Nanobody design against Protein NO VEIN C-terminal domain-containing protein

The target was Protein NO VEIN C-terminal domain-containing protein from Betaproteobacteria bacterium TMED156.

Target sequence: MARNETKLWRKFKEKTPNIIWTRIENSASFGTPDLLGYNKNNTFFTVEMKVIKRYFKFSPHQKSFHIRHPKNSFILAETLAPCSVKLYEGSQILSLVSCTVVPEPLACDFNNISLYLDSL

Starting nanobody (VHH), numbered sequentially along the chain: QVQLVESGGGLVQAGDSLRLSCAASGRTSRILEMAWFRQAPGKEREFVAAISLIDGSTYYADSVRGRFTISKDNAKNTVNLRMNSLKSEDTAIYYCAATRRLYPWGELSESRLDYWGQGTQVTVSS

Predicted complex (target, then binder):
Amino acid sequence: MARNETKLWRKFKEKTPNIIWTRIENSASFGTPDLLGYNKNNTFFTVEMKVIKRYFKFSPHQKSFHIRHPKNSFILAETLAPCSVKLYEGSQILSLVSCTVVPEPLACDFNNISLYLDSL
Amino acid sequence: QVQLVESGGGLVQAGDSLRLSCAASGRTSRILEMAWFRQAPGKEREFVAAISLIDGSTYYADSVRGRFTISKDNAKNTVNLRMNSLKSEDTAIYYCAATRRLYPWGELSESRLDYWGQGTQVTVSS
Repeated sequence: MARNETKLWRKFKEKTPNIIWTRIENSASFGTPDLLGYNKNNTFFTVEMKVIKRYFKFSPHQKSFHIRHPKNSFILAETLAPCSVKLYEGSQILSLVSCTVVPEPLACDFNNISLYLDSL
Repeated sequence: QVQLVESGGGLVQAGDSLRLSCAASGRTSRILEMAWFRQAPGKEREFVAAISLIDGSTYYADSVRGRFTISKDNAKNTVNLRMNSLKSEDTAIYYCAATRRLYPWGELSESRLDYWGQGTQVTVSS
């Protein structure tokens, strides 16, 4: 996990107290997201974390994973200027790498992201 | 696939109270917030009030704060707008709107609402 993503992870974990998180550290798994979450409604979901300046980068395997898992697969994005956090549906991954289309997020800021994930 | 139906509009006198209701039907399981907007003749549609269906938190435009109350009832996807101390300036078509997304309060704009009702007329006479 990159240093900027480590800082994002610490804040995210702190701001999501109702979710049991598992870090997915298996380097042999192709395109597997960073996090497996489990909420109080007994719903499993995944979260890919990204810290970006201008545009998203994903590996081909990350793109494949999110296209093949269109539900309960999410991307958590932090921008650095101005600093903000947004949650996206993972199935929007190809739109996120596009220079011409800015997808609408599912939720903005940590409090709303926590509420969104708790409601799954 | 989501339908919103407003009711409760009508003609009232200044100072009166009125209660609007909005019922959501269809694929409503992921509706997370509901809101009221209004459009006066010759003006753009403006935000009035919003409520989270998750935690019940509310947000109001400055022009209605203290006079209007948004609430949800026992029907999970039904919201109400109680309008007290009505003024002629409140005359408008009131629209119910809903979204599957969560934005910070103050960032909830017309373009961020996924579903809209047909509107109900409220006319406040002096």

All structures here, and every gain, loss or lack of change in binding, were computed rather than measured.

The first variant, Arg30Leu/Asp55Leu, used the starting design as its template. Binder Arg30, in CDR1, hydrogen-bonded to target Ser119, including its backbone, while Asp55 in CDR2 only grazed target Leu115. The substitutions made the nanobody a worse predicted binder, and it could not be placed reliably on the target. Leucine's side chain cannot form hydrogen bonds, so losing the link to Ser119 was a plausible cause, although Asp55Leu may have contributed.

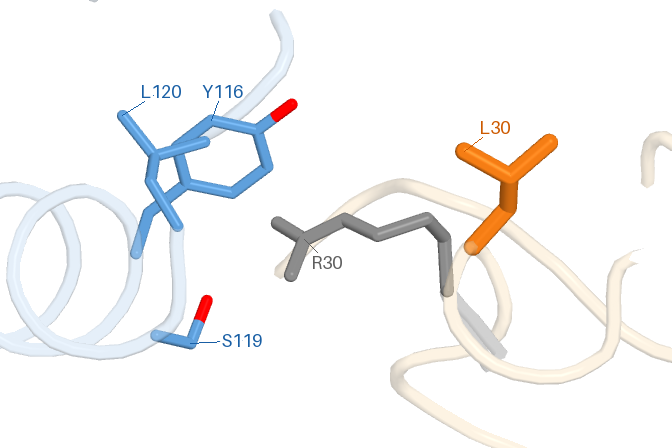
Arg30Leu near target Tyr116, Ser119 and Leu120, with the old side chain in gray, the new one in orange and target residues in blue. In every panel, a dashed line is a polar contact in that particular model; the discussion ignores those that don't recur across predictions.

Ser52Asn/Ile54Leu changed CDR2, where Ser52 had no stable contact and Ile54 rested against Leu115 on a target helix. Its predicted effect was to strengthen binding, and it became the template. Asn52 lightly touched target Asn112 and Leu115, Leu54 reached target Ser119 as well as Leu115, and binder Asp55 now lay against Leu115 too. The loop seemed to fit the helix more closely, though neither substitution could be credited alone.

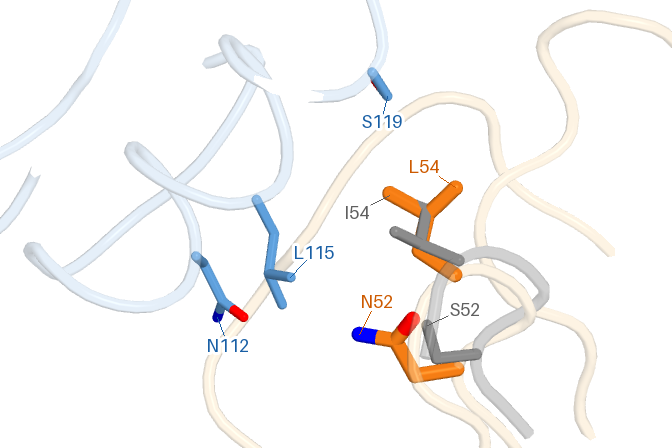
Ile54Leu and Ser52Asn with target Asn112, Leu115 and Ser119.

Arg30Tyr/Leu54Met replaced the arginine bonded to target Ser119 and the leucine lying against target Leu115 and Ser119. Built from the new template, this variant was a far weaker binder in prediction and was set aside. No dependable bound structure emerged. Tyrosine is stiffer than arginine and methionine more flexible than leucine, and either might have disturbed the hold on the helix.

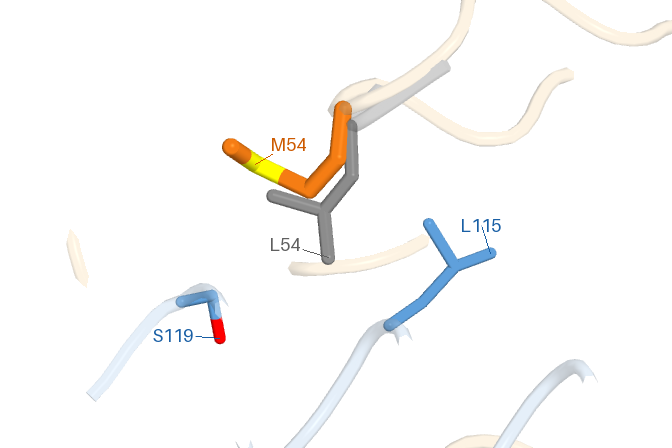
Leu54Met with target Leu115 and Ser119, the variant overlaid on the template's pose.

Leu102Tyr/Pro104Asn altered CDR3. Binder Leu102 formed backbone-to-backbone hydrogen bonds with Leu106 and Cys108 of a target strand and nestled against target Ala107, Asn112 and Tyr116, while binder Pro104 sat on target Cys108. The pair was predicted to be highly detrimental to binding, and the position on the target became uncertain. Tyrosine may have been too large for the space between strand and helix, and removing proline may have loosened the loop.

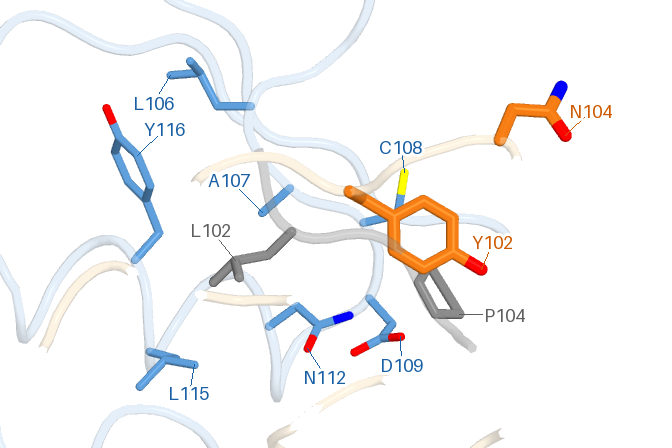
Leu102Tyr and Pro104Asn with target Leu106 through Asp109, Asn112, Leu115 and Tyr116.

Leu102Phe/Glu107Asp changed the same leucine between the target's strand and helix, along with a CDR3 glutamate that had no lasting contact. These substitutions made predicted binding much worse, with no trustworthy arrangement of the complex. Phenylalanine lacks tyrosine's hydroxyl, so the similar result suggested that the ring itself fitted poorly, although the effect of Glu107Asp was not separated out.

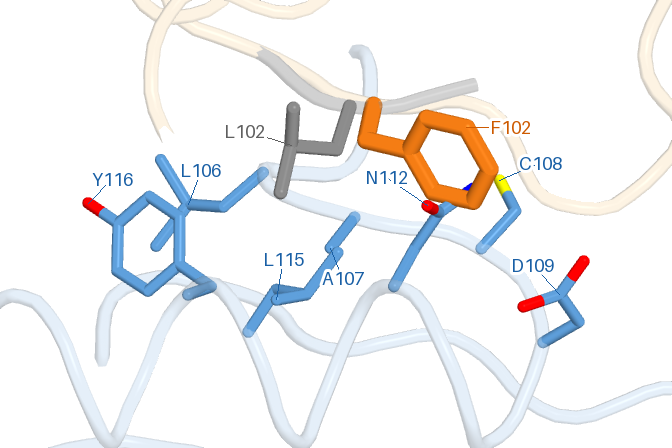
Leu102Phe with target Leu106 through Asp109, Asn112, Leu115 and Tyr116, the variant overlaid on the template's pose.

In Leu32Phe/Tyr103Asn, the original CDR1 leucine leaned on target Tyr116. The CDR3 tyrosine hydrogen-bonded to target Glu104, lay against target Pro105 and made a hydrogen bond involving backbone with target Asn112. The computed effect was to weaken binding greatly, and the nanobody found no well-defined site. Asparagine was probably too short to reach Glu104 as tyrosine had, and phenylalanine may have crowded Tyr116.

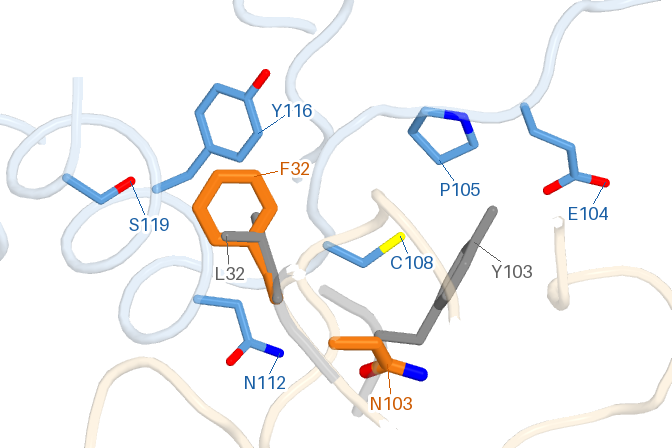
Tyr103Asn and Leu32Phe with target Glu104, Pro105, Cys108, Asn112, Tyr116 and Ser119, the variant overlaid on the template's pose.

Arg101His changed a single CDR3 residue, which hydrogen-bonded to the backbone of target Glu104 and Pro105 and lay along target Glu104 and Leu106. Compared with the template, the variant was expected to be a far weaker binder. It could not be positioned with confidence. Arginine's long, positively charged side chain suits exposed backbone carbonyls, and the shorter, mostly neutral histidine probably could not serve them in the same way.

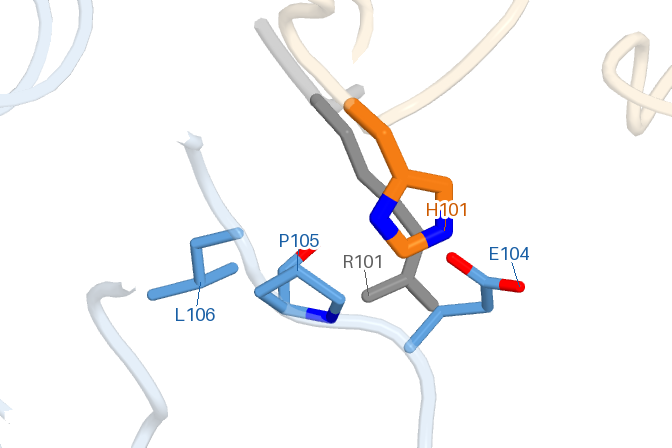
Arg101His with target Glu104, Pro105 and Leu106.

Arg101Tyr put a larger ring in place of that arginine, beside the backbone of target Glu104 and Pro105. Applied to the template, it was predicted to be very harmful to binding, and the bound geometry was again unresolved. Tyrosine's hydroxyl can donate a hydrogen bond, but it apparently did not make up for arginine's flexibility, charge and broad guanidinium group.

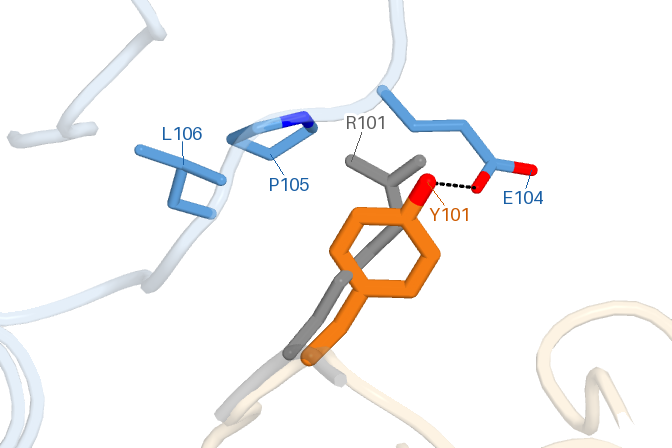
Arg101Tyr with target Glu104, Pro105 and Leu106.

Arg30Asn/Leu102Tyr combined changes to the CDR1 partner of target Ser119 and the CDR3 leucine paired with the target strand. Together they made the nanobody a much worse predicted binder, without a reliable placement. Asparagine kept a polar group but shortened the reach toward Ser119, and tyrosine again added bulk at binder position 102. Either could have accounted for the loss.

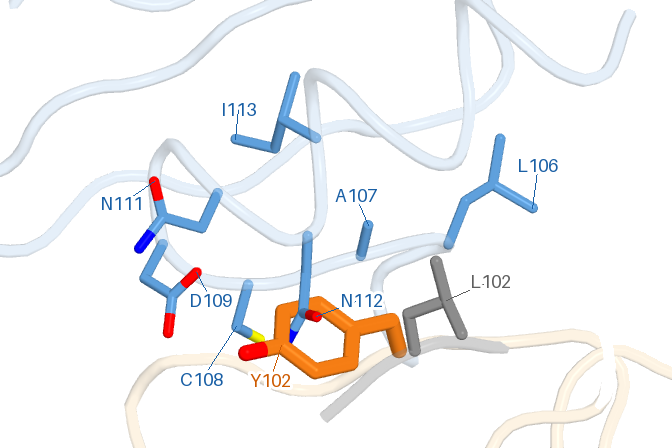
Leu102Tyr with target Leu106 through Asp109 and Asn111 through Ile113, the variant overlaid on the template's pose.

Arg112Gln replaced a CDR3 arginine that formed a salt bridge with target Glu104. Its modelled effect was to weaken binding, so the template was retained. Gln112 kept no consistent contact with the target, and although binder Arg101 gained contact with target Pro105, this did not compensate. The neutral amide could not pair charges with glutamate, which suggested that a positive charge was useful here.

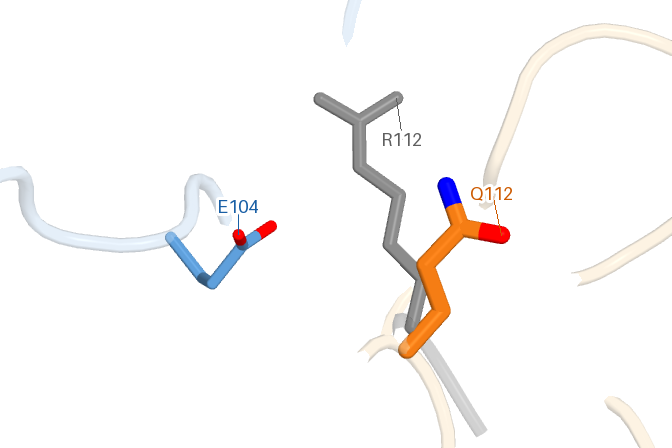
Arg112Gln with target Glu104.

Arg100Phe changed a CDR3 residue that only brushed target Leu106 and Tyr116. The resulting variant was a far weaker predicted binder than the template. Phe100 did settle against Leu106, but binder Arg30 lost its hydrogen bond to the backbone of target Ser119. The ring may have shifted the neighboring loops, gaining a local hydrophobic contact at the expense of the wider fit.

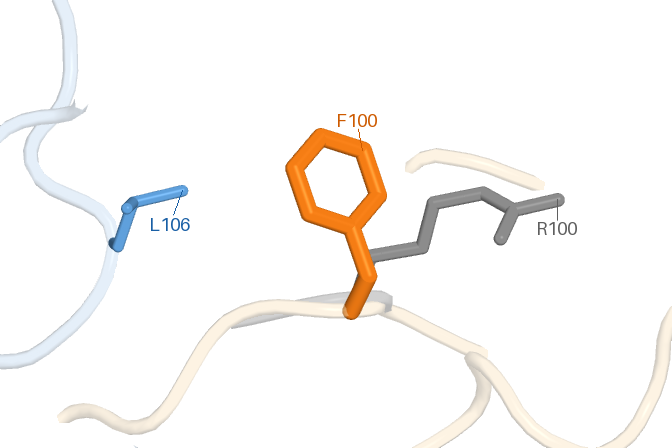
Arg100Phe with target Leu106.

Arg101Ile/Leu102Asn replaced the arginine bonded to the backbone of target Glu104 and Pro105, and the adjacent leucine touching target Ala107, Asn112 and Tyr116. The combination was predicted to be severely detrimental, and no convincing complex was obtained. It reversed the local chemistry, putting a hydrocarbon where hydrogen-bond donors had been and a polar amide in a largely nonpolar space. Both changes were plausible causes.

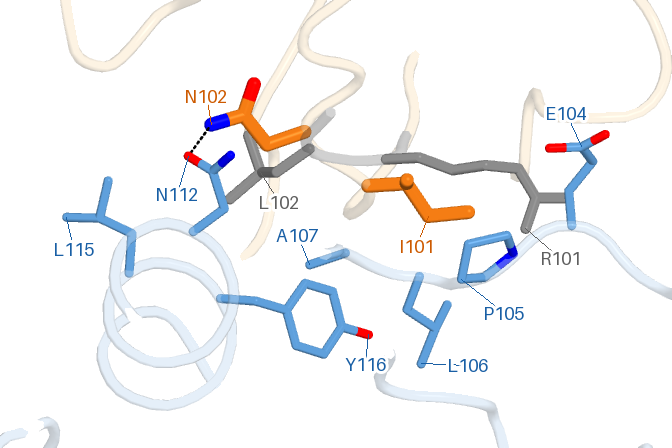
Leu102Asn and Arg101Ile with target Glu104 through Ala107, Asn112, Leu115 and Tyr116.

Ser109Thr/Arg112Lys changed a CDR3 serine with no regular target contact and the arginine salt-bridged to target Glu104. The substitutions made predicted binding better, and the variant became the template. Lys112 preserved the salt bridge, while Thr109 stayed clear of the target. Set beside Arg112Gln, this suggested that the charge mattered more than arginine itself. The contacts did not explain the gain or show which substitution produced it.

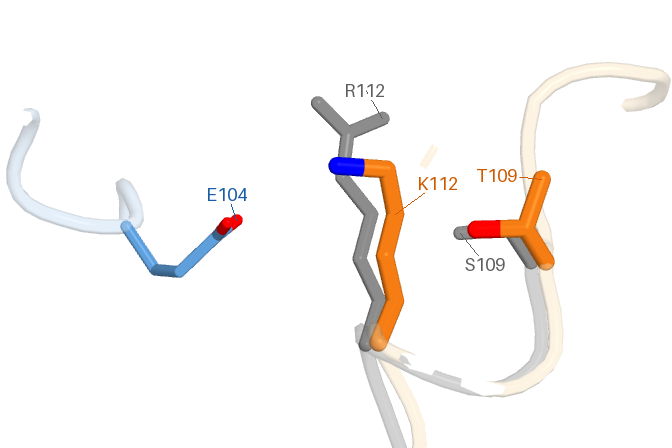
Arg112Lys and Ser109Thr with target Glu104.

Glu33Ile replaced a CDR1 glutamate that had no persistent contact with the target. Its computed effect was to strengthen binding, and it was carried into the template. Ile33 made no such contact either, so the benefit was presumably indirect. Exchanging a negative charge for a branched hydrophobic side chain might have helped support the binding loops.

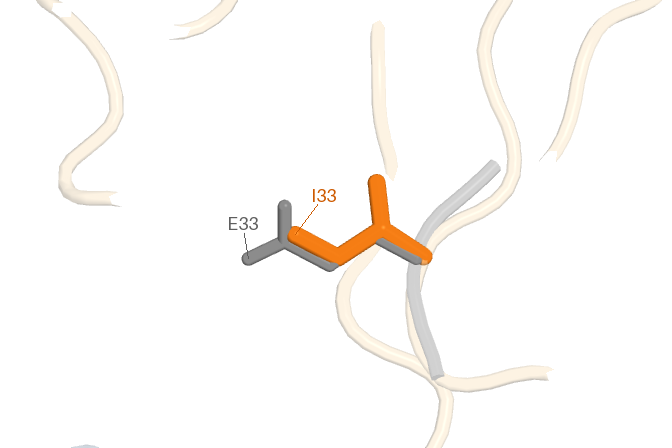
Glu33Ile, with no target residue near enough to be drawn.

Gly106Asp added a charged side chain at a CDR3 position that did not engage the target. Built from the updated template, the variant was predicted to be about as strong a binder, and glycine was kept. Asp106 also stayed out of the interface, where the loop seemed able to accommodate it.

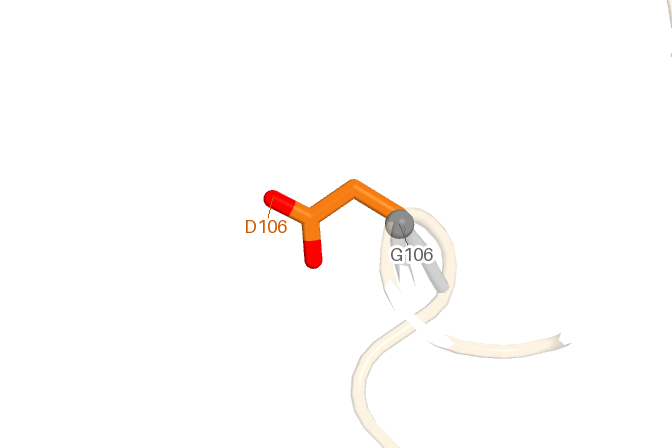
Gly106Asp, with no target residue near enough to be drawn.

Leu54Ile/Thr99Ser restored the original isoleucine where binder Leu54 met target Leu115 and Ser119, and trimmed a CDR3 threonine that had no stable target contact. The pair was predicted to be detrimental and was not adopted. Ile54 touched the same target residues, and binder Leu102 gained contact with target Leu115, so the contacts did not explain the decline. A subtle preference for leucine's shape would fit Ser52Asn/Ile54Leu, but Thr99Ser could equally have been responsible.

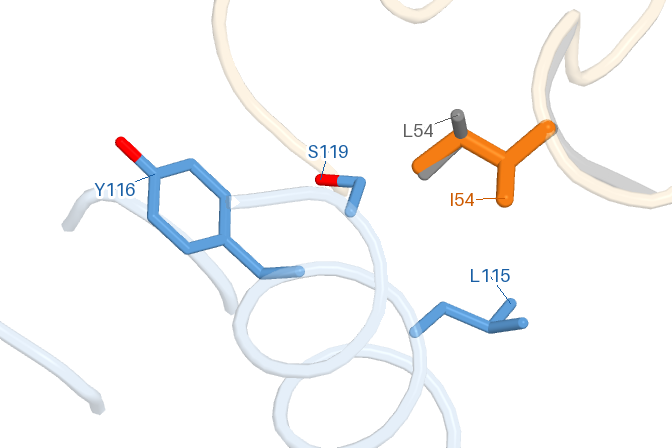
Leu54Ile with target Leu115, Tyr116 and Ser119.

Arg30Tyr/Leu54Arg changed the arginine hydrogen-bonded to target Ser119 and the leucine covering target Leu115 and Ser119. This made the nanobody a much worse predicted binder, with no settled position on the target. A charged side chain was a poor chemical match for Leu115. However, Arg30Tyr had given a similarly large loss alongside Leu54Met, so the tyrosine alone might have explained both results.

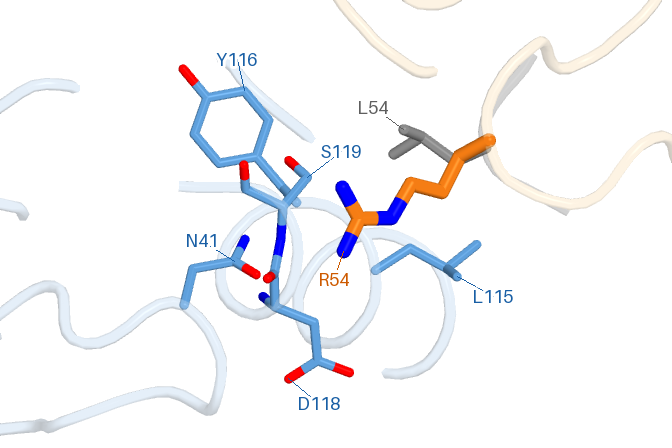
Leu54Arg with target Asn41, Leu115, Tyr116, Asp118 and Ser119, the variant overlaid on the template's pose.

Arg101Phe replaced the arginine that lay along target Glu104, Pro105 and Leu106 and bonded to the backbone of Glu104 and Pro105. Its predicted effect was to weaken binding sharply. Phe101 still lay against the same residues, but the hydrogen bonds were gone, and binder Arg30 also lost its hydrogen bonding to target Ser119. Covering the surface was apparently not enough. As with histidine and tyrosine, the likely deficit was arginine's long, charged hydrogen-bond donor.

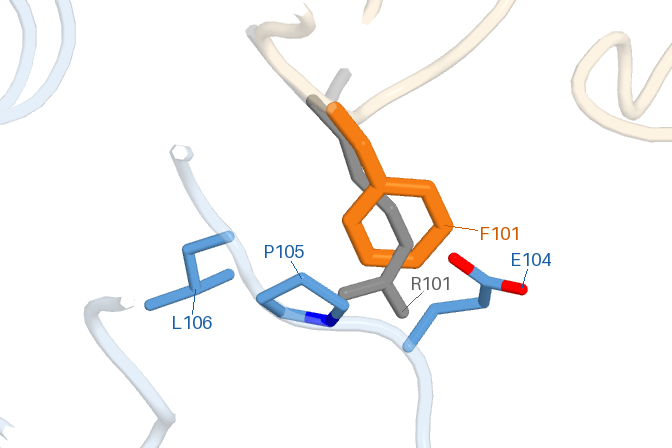
Arg101Phe with target Glu104, Pro105 and Leu106.

The best design overall was the template carrying Glu33Ile/Ser52Asn/Ile54Leu/Ser109Thr/Arg112Lys. It was predicted to bind far better than the starting nanobody, and its interface was modelled with confidence.

Final sequence: QVQLVESGGGLVQAGDSLRLSCAASGRTSRILIMAWFRQAPGKEREFVAAINLLDGSTYYADSVRGRFTISKDNAKNTVNLRMNSLKSEDTAIYYCAATRRLYPWGELTESKLDYWGQGTQVTVSS

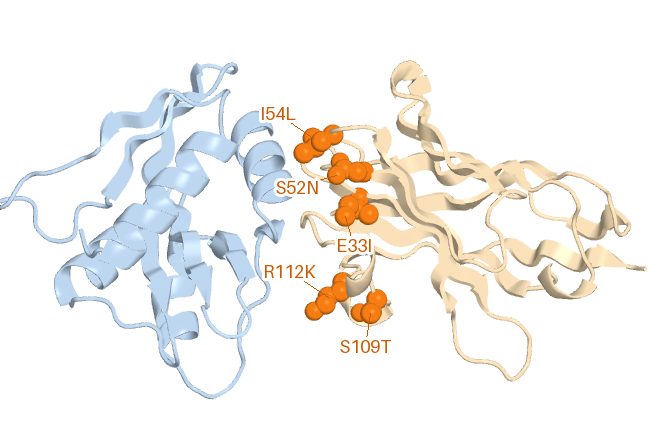
The whole final complex, with the target in pale blue, the binder in pale orange and side chains that differ from the start as orange spheres.

The predictions favored a binder that ran CDR3 along the target's Leu106 to Cys108 strand and addressed the preceding loop with polar groups. Arginine at binder position 101 had the clearest support, since histidine, tyrosine and phenylalanine each caused a large predicted loss on their own. Binder position 112 favored a positive charge for target Glu104, which also hydrogen-bonded to binder Tyr103. Binder Leu102 paired its backbone with the strand and set a medium-sized aliphatic side chain against the helix, while binder Pro104 covered target Cys108.

Along the helix, the predictions favored binder Arg30 bonding to target Ser119, Leu32 against target Tyr116, and Leu54 and Asp55 against target Leu115. These preferences, like those at binder positions 102 to 104, rested on paired substitutions and were less certain. The predictions argued against rings at binder positions 100 and 101, probably also at 30 and 102, and against trading hydrogen bonds or the salt bridge for neutral surface. They favored keeping this core, making conservative changes around it, and placing isoleucine at binder position 33, just outside the contact area.